# Reading a helical minibinder against a phosphatase domain, one mutation at a time

The target is the Polynucleotide kinase PNKP phosphatase domain-containing protein, of which this sequence may be a single domain.

Target sequence: MVVIFDLDGTLANIEHRRHLVTNGNHNWDKFYEECVNDTPNVPVMMIYKILQKQNDTTMAILSGRSEVVRKQTEDWLDTNFIKYDILKMRPENDYTPDEELKRKWMIEISNREMIFCVFDDRQKVVDMWRQEGLCCFQVAKVDF

The starting design is a 75-residue minibinder.

Starting binder sequence: DKKKEKLKKIKEKVKEKGKERVEELKKKGKKKKAEKIEKKGQQAVAWIHYLIENGEVLDDDQDKKFEENMLKLLE

Every structure and binding outcome below comes from computation; nothing here has been measured at the bench.

In its modelled pose, the starting design uses helix 2, helix 3 and the loop between them. On helix 2, binder residues Q43, W47 and Y50 lie along the target's helical stretch from V42 to I50, L51 packs on target F81, and N54 hydrogen-bonds to target K53. In the loop, E56 forms a salt bridge with target K49 and, like L58, packs on F81. Binder D59 sits near target D78, a pairing of like charges. On helix 3, Q62 hydrogen-bonds to D78, F66 packs on F81, K65 touches T79, and M70, K72 and L73 reach P40 and T39.

## Q to G at position 43 with Q to N at position 62

Does the variant carrying both mutations represent an improvement in binding to the target?

No; predicted binding is neither better nor worse, and the starting design remains the running best. Binder Q43, on helix 2, packs on target V42 and P43, while G43 has no side chain and keeps only a faint contact with V42. On helix 3, N62 is shorter than Q62 and loses the hydrogen bond to D78, leaving weak contacts with D78 and T79. Since the two changes come together, their separate effects are unknown, but neither original contact looks essential here.

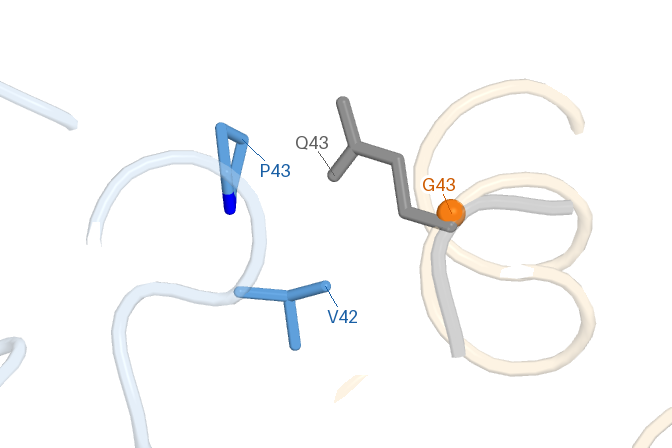
Q to G at position 43, with the old side chain in gray, the new one in orange, and target residues V42 and P43 in blue. These views use one predicted model apiece and draw its polar contacts as dashes; some don't hold up in repeat predictions, and the text doesn't count them.

## A to Y at position 44 with E to Y at position 56

Could this pair of mutations boost the binder's affinity for the target?

No, it is predicted to weaken binding, and by a large margin, so the running best stays as it was. A44, on helix 2, has no steady contact with the target. E56, in the loop, has two: a salt bridge with target K49 and packing on F81. The model offers no trustworthy placement for the double variant, so its new contacts can't be read. Tyrosine has no negative charge to offer K49, which may contribute, but the pair doesn't show which mutation does the damage.

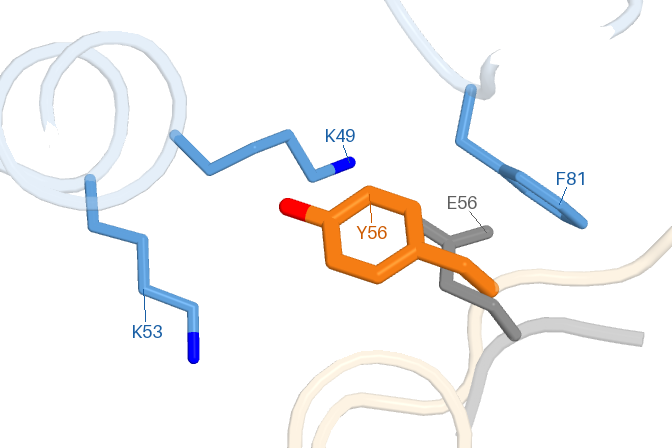
E to Y at position 56, with the variant laid onto the earlier design's pose, near target residues K49, K53 and F81.

## Y to F at position 50 with K to H at position 72

Relative to the running best, is this double variant a tighter or a looser binder of the target?

Neither; its predicted affinity matches the reference, which is kept. On helix 2, F50 packs on the same target residues as Y50 did: M46, K49 and I50. The two side chains differ only by a hydroxyl, so that contact seems not to depend on it. On helix 3, H72 makes a weaker contact with target T39 than K72 did, while binder N54 gains packing on K53. The changes are tested together, so small opposing effects could be hidden.

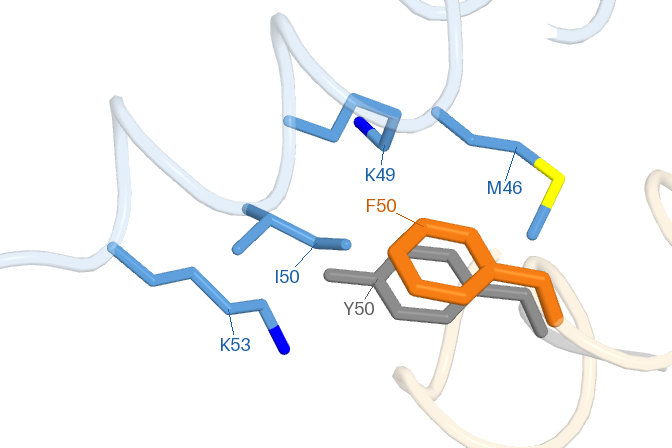
Y to F at position 50, shown with target residues M46, K49, I50 and K53.

## Y to K at position 50

Would swapping this helix 2 tyrosine for lysine help or hurt the interaction with the target?

Neither, really: the prediction is about level, and Y50 stays in the running best. Y50 packs on target M46, K49 and I50, whereas K50 keeps only the packing on M46. Lysine also brings a positive charge near target K49, which would not be expected to help. Even so, the predicted cost is negligible, which suggests that this position contributes little that is specific to tyrosine. The contacts alone don't explain why losing two of them matters so little.

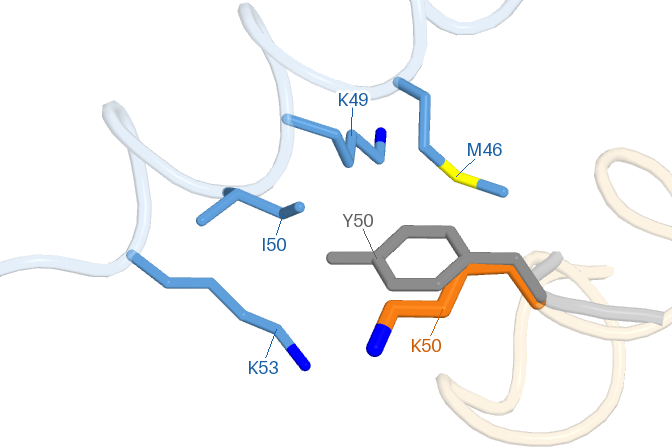
Y to K at position 50, shown with target residues M46, K49, I50 and K53.

## W to I at position 47

Where does the W to I variant at position 47 stand relative to the running best in terms of binding the target?

Behind the reference, according to the prediction, so W47 is retained. This residue sits on helix 2 and packs on four target residues: V42, M45, M46 and K49. With I47 the model no longer settles on a reliable pose, so there are no replacement contacts to compare. Isoleucine is greasy but smaller than tryptophan and not aromatic. A reasonable inference is that it can't fill the same broad patch.

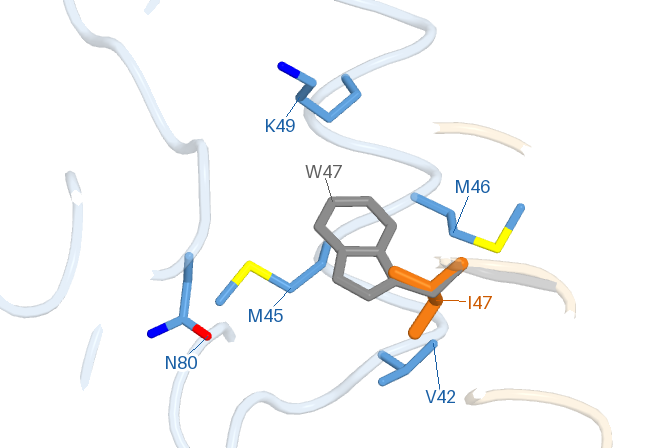
W to I at position 47, with the variant laid onto the earlier design's pose, near target residues V42, M45, M46, K49 and N80.

## E to P at position 56

I need a binder at least as good as the running best. Does the E to P variant at position 56 clear that bar?

No, it falls far short in the prediction, and E56 stays. In the running best, this loop residue pairs its negative charge with the positive charge of target K49 and also packs on F81. P56 is uncharged, so it can't form that salt bridge, and the predicted pose is too uncertain to show what it does instead. Loss of the charge pair is a likely part of the problem.

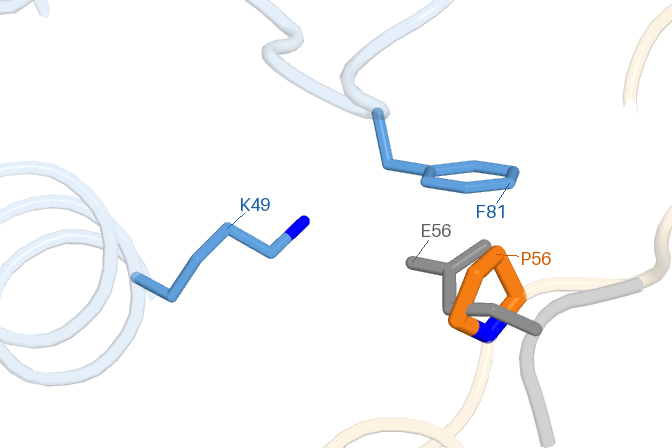
E to P at position 56, shown with target residues K49 and F81.

## N to K at position 69

Does the N to K variant at position 69 represent an improvement in binding to the target?

No; it is predicted to bind neither better nor worse, and N69 stays in the running best. On helix 3, N69 has only slight contact with target D38, T39, P40, T79 and N80. K69 hydrogen-bonds to the backbone of target V36, while binder K72 gains a hydrogen bond to the backbone of N37. Two added bonds might be expected to help, yet the prediction doesn't move, and the contacts don't say why.

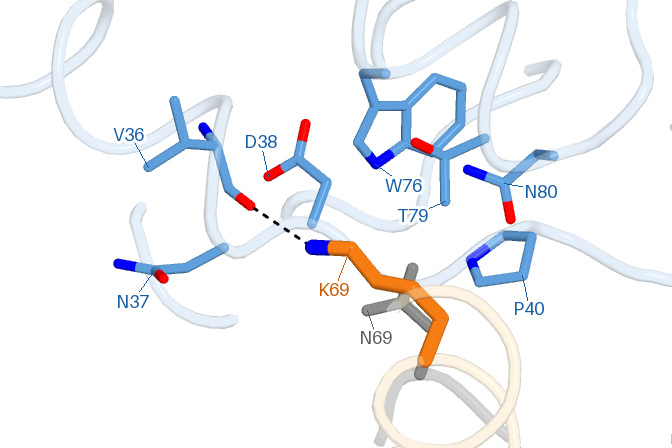
N to K at position 69, shown with target residues V36, N37, D38, P40, W76, T79 and N80.

## E to A at position 56

Could trimming this loop glutamate to alanine boost the binder's affinity for the target?

No, the model predicts weaker binding, so E56 is kept once more. The glutamate's salt bridge with target K49 and its packing on F81 both depend on a side chain that alanine mostly lacks. The model gives no dependable pose for A56, so the new interface can't be described. The simplest inference is that the missing acidic side chain itself matters.

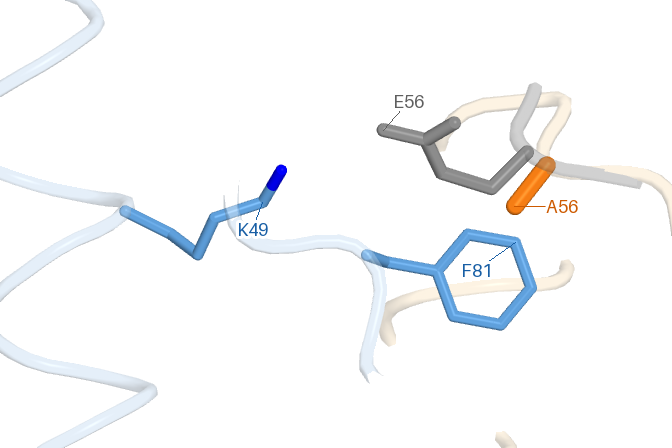
E to A at position 56, shown with target residues K49 and F81.

## W to Y at position 47

Relative to the running best, is the W to Y variant at position 47 a tighter or a looser binder of the target?

Tighter, by a large predicted margin, and Y47 is carried forward in a new running best. On helix 2, Y47 keeps all of W47's packing, on target V42, M45, M46 and K49, and adds a hydrogen bond to the backbone of N80. Tyrosine is still aromatic but also has a polar hydroxyl, which plausibly lets it do both jobs. Elsewhere, binder Q62 exchanges its bond to D78 for bonds to the backbone of D78 and T79, N54 packs on K53, and M70 loses its packing on P40.

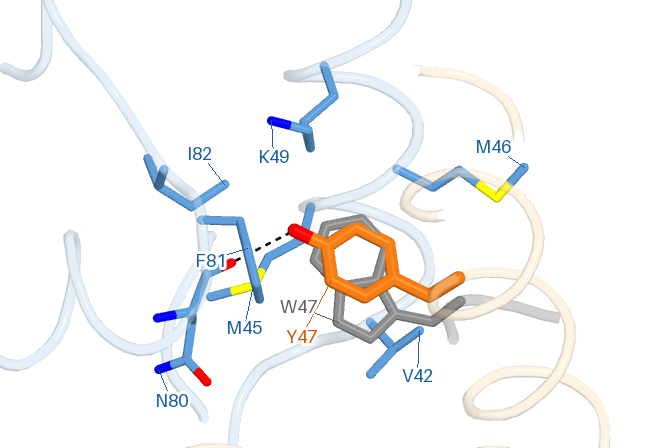
W to Y at position 47, shown with target residues V42, M45, M46, K49, N80, F81 and I82.

## K to F at position 72

Would replacing this helix 3 lysine with phenylalanine help or hurt the interaction with the target?

Hurt, and severely, in the prediction; the running best keeps K72. Yet the listed contact is unchanged, since both K72 and F72 pack on target T39. Contact alone therefore doesn't explain the drop. Phenylalanine replaces a charged, water-friendly side chain with a large greasy one, and a poor fit for that character at this spot is a possible reason, though not one the contacts confirm.

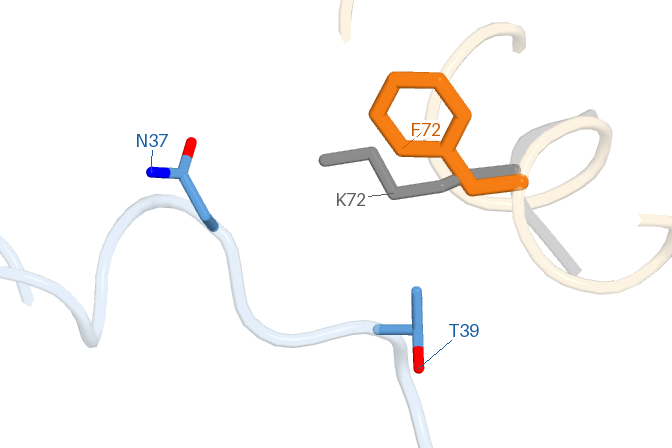
K to F at position 72, shown with target residues N37 and T39.

## F to S at position 66

Where does the F to S variant at position 66 stand relative to the running best in terms of binding the target?

Behind the reference, by the model's estimate, so F66 stays. On helix 3, F66 packs on target N80 and F81. S66 still touches F81 and gains a hydrogen bond to the backbone of T79, but Q62 loses its bonds to the backbone of D78 and T79. Binder N69 gains a bond to T79 and L73 gains packing on P40, without rescuing the prediction. Serine is small and polar, so the likely loss is greasy, aromatic surface against F81.

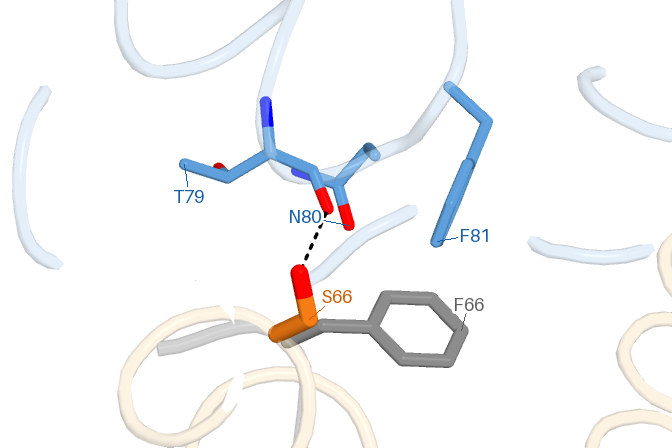
F to S at position 66, shown with target residues T79, N80 and F81.

## N to S at position 69

I need a binder at least as good as the running best. Does the N to S variant at position 69 clear that bar?

Yes, and it is predicted to surpass it, so S69 joins Y47 in the new running best. In the previous one, N69 hydrogen-bonds to target N80 and packs on P40. The smaller S69 keeps the bond to N80 but gives up P40, which binder L73 now packs on instead. One inference is that a compact polar residue is enough here, leaving the greasy contact to a greasy neighbor.

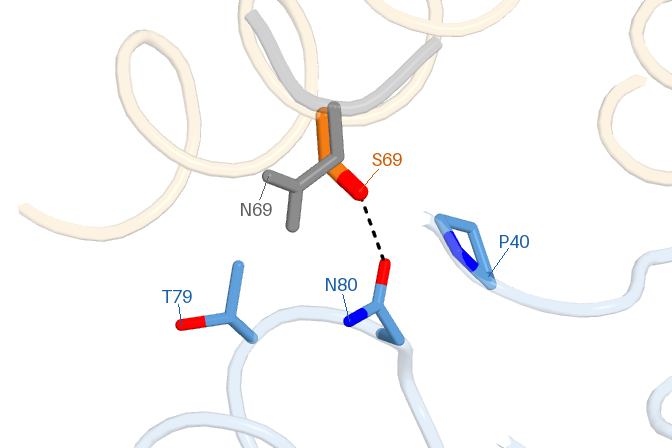
N to S at position 69, shown with target residues P40, T79 and N80.

## L to T at position 58 with Q to H at position 62

Does the variant carrying both mutations represent an improvement in binding to the target?

Yes, a predicted improvement, and T58 and H62 are both carried forward. In the loop, T58 makes only marginal contact with target F81, where L58 packed on it. On helix 3, H62 keeps Q62's hydrogen bonds to the backbone of D78 and T79, still packs on F81, and adds packing on D78 and T79. Binder Y50 also gains packing on K49. The new contacts sit mostly at H62, whose aromatic ring can both pack and hydrogen-bond, but the pair can't show how the credit divides.

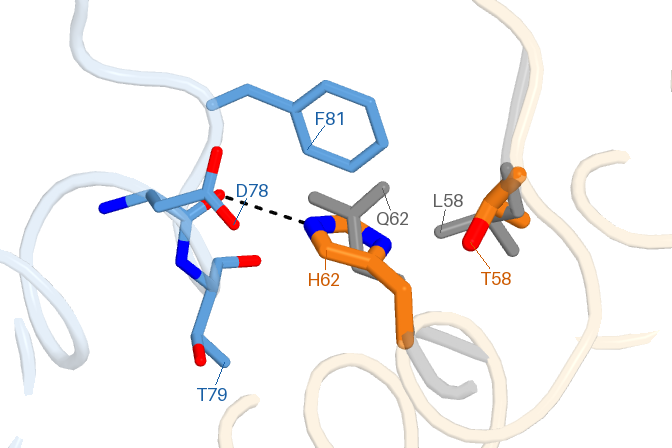
Q to H at position 62 and L to T at position 58, shown with target residues D78, T79 and F81.

## E to F at position 56

Could a phenylalanine at this loop position boost the binder's affinity for the target?

No, a large loss of binding is predicted, and the running best keeps E56. This time the new contacts can be read: F56 still packs on target K49 and F81, but the salt bridge with K49 is gone. Three other binder contacts go too: Y50 with K49, N54 with K53, and F66 with N80. Since packing at position 56 survives, the missing negative charge is the most natural suspect.

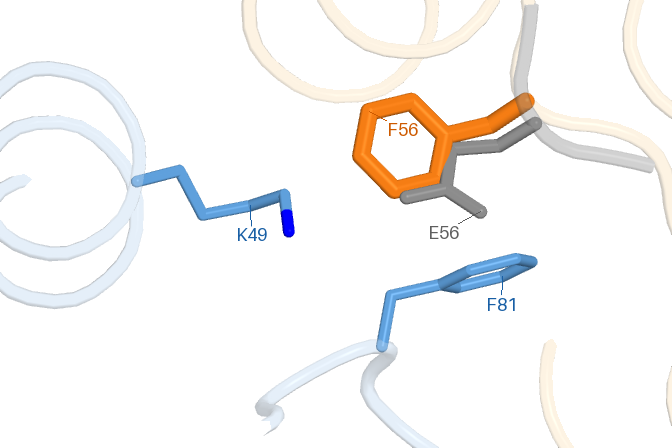
E to F at position 56, shown with target residues K49 and F81.

## K to E at position 15 with I to V at position 37

Relative to the running best, is this double variant a tighter or a looser binder of the target?

Neither; predicted affinity matches the reference, which is left unchanged. K15 on helix 1 and I37 on helix 2 have no steady contact with the target, and neither do E15 and V37. The first mutation reverses a charge and the second trims a greasy side chain slightly. With no contact made or lost, a level result is unsurprising.

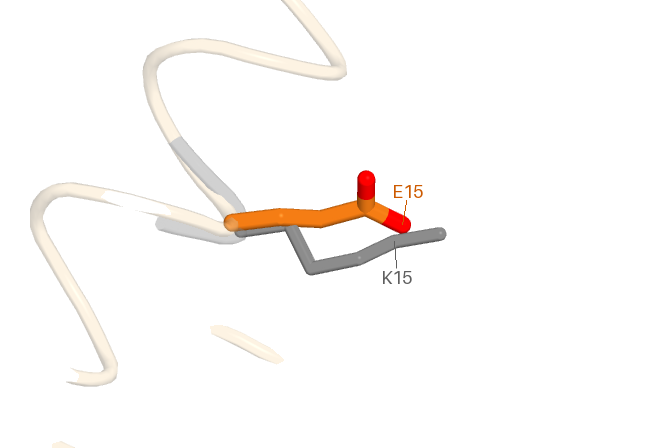
K to E at position 15, where no target residue is close enough to be drawn.

## Q to E at position 43

Would a glutamate in place of this helix 2 glutamine help or hurt the interaction with the target?

Neither, really; the prediction is about level and Q43 stays. E43 packs on target V42 and P43, just as Q43 does. The two side chains are close in size, and the main difference is glutamate's negative charge. Neither target residue carries a charge to answer it, which fits the flat result.

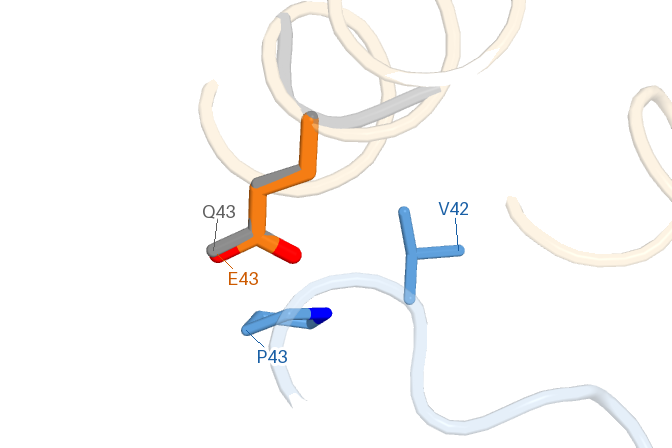
Q to E at position 43, shown with target residues V42 and P43.

## K to R at position 17

Where does the K to R variant at position 17 stand relative to the running best in terms of binding the target?

Level with the reference, as predicted, so K17 remains. Neither K17 nor R17, on helix 1, has steady contact with the target, and both are positively charged. Elsewhere, binder K36 gains packing on target D143 while Y50 loses its packing on K49. The contacts don't tie these shifts to the mutation, so they are best not over-read.

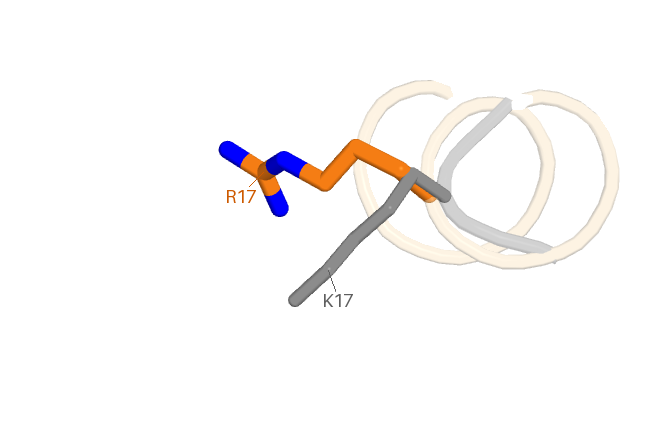
K to R at position 17, where no target residue is close enough to be drawn.

## The final design

The overall best carries Y47, T58, H62 and S69, and is predicted to bind far better than the starting design.

Final binder sequence: DKKKEKLKKIKEKVKEKGKERVEELKKKGKKKKAEKIEKKGQQAVAYIHYLIENGEVTDDDHDKKFEESMLKLLE

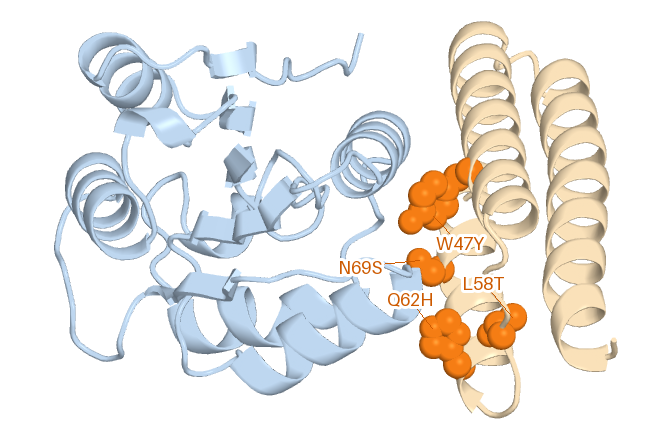
The whole final complex, with the target in pale blue, the binder in pale orange, and the side chains that differ from the start as orange spheres.

## What this target wants from a binder

The predictions favor an aromatic side chain with a polar group at position 47, facing target V42, M45, M46 and K49. Tyrosine packs there and also bonds to the backbone of N80; isoleucine is predicted to do worse than tryptophan. They also favor an acid at position 56, opposite K49. Y, P, A and F were all predicted to be worse there, though Y came with a second mutation, and F fell short even while packing.

On helix 3, the predictions favor phenylalanine over serine at position 66, against F81, and a small polar residue at 69 that bonds to N80. Lysine at 69 was merely neutral, in an earlier background. Histidine at 62 looks promising beside D78, T79 and F81, but it was tested only together with T58. Position 72 is best kept free of phenylalanine; lysine serves well, and histidine, tested alongside another change, did no visible harm in the prediction.

Positions 43 and 50 appear tolerant, as do 15, 17 and 37, which make no steady contact with the target. The broader lesson the predictions favor is to protect the charge pair with K49 and the aromatic packing first, and to remember that keeping a contact doesn't guarantee keeping the predicted affinity.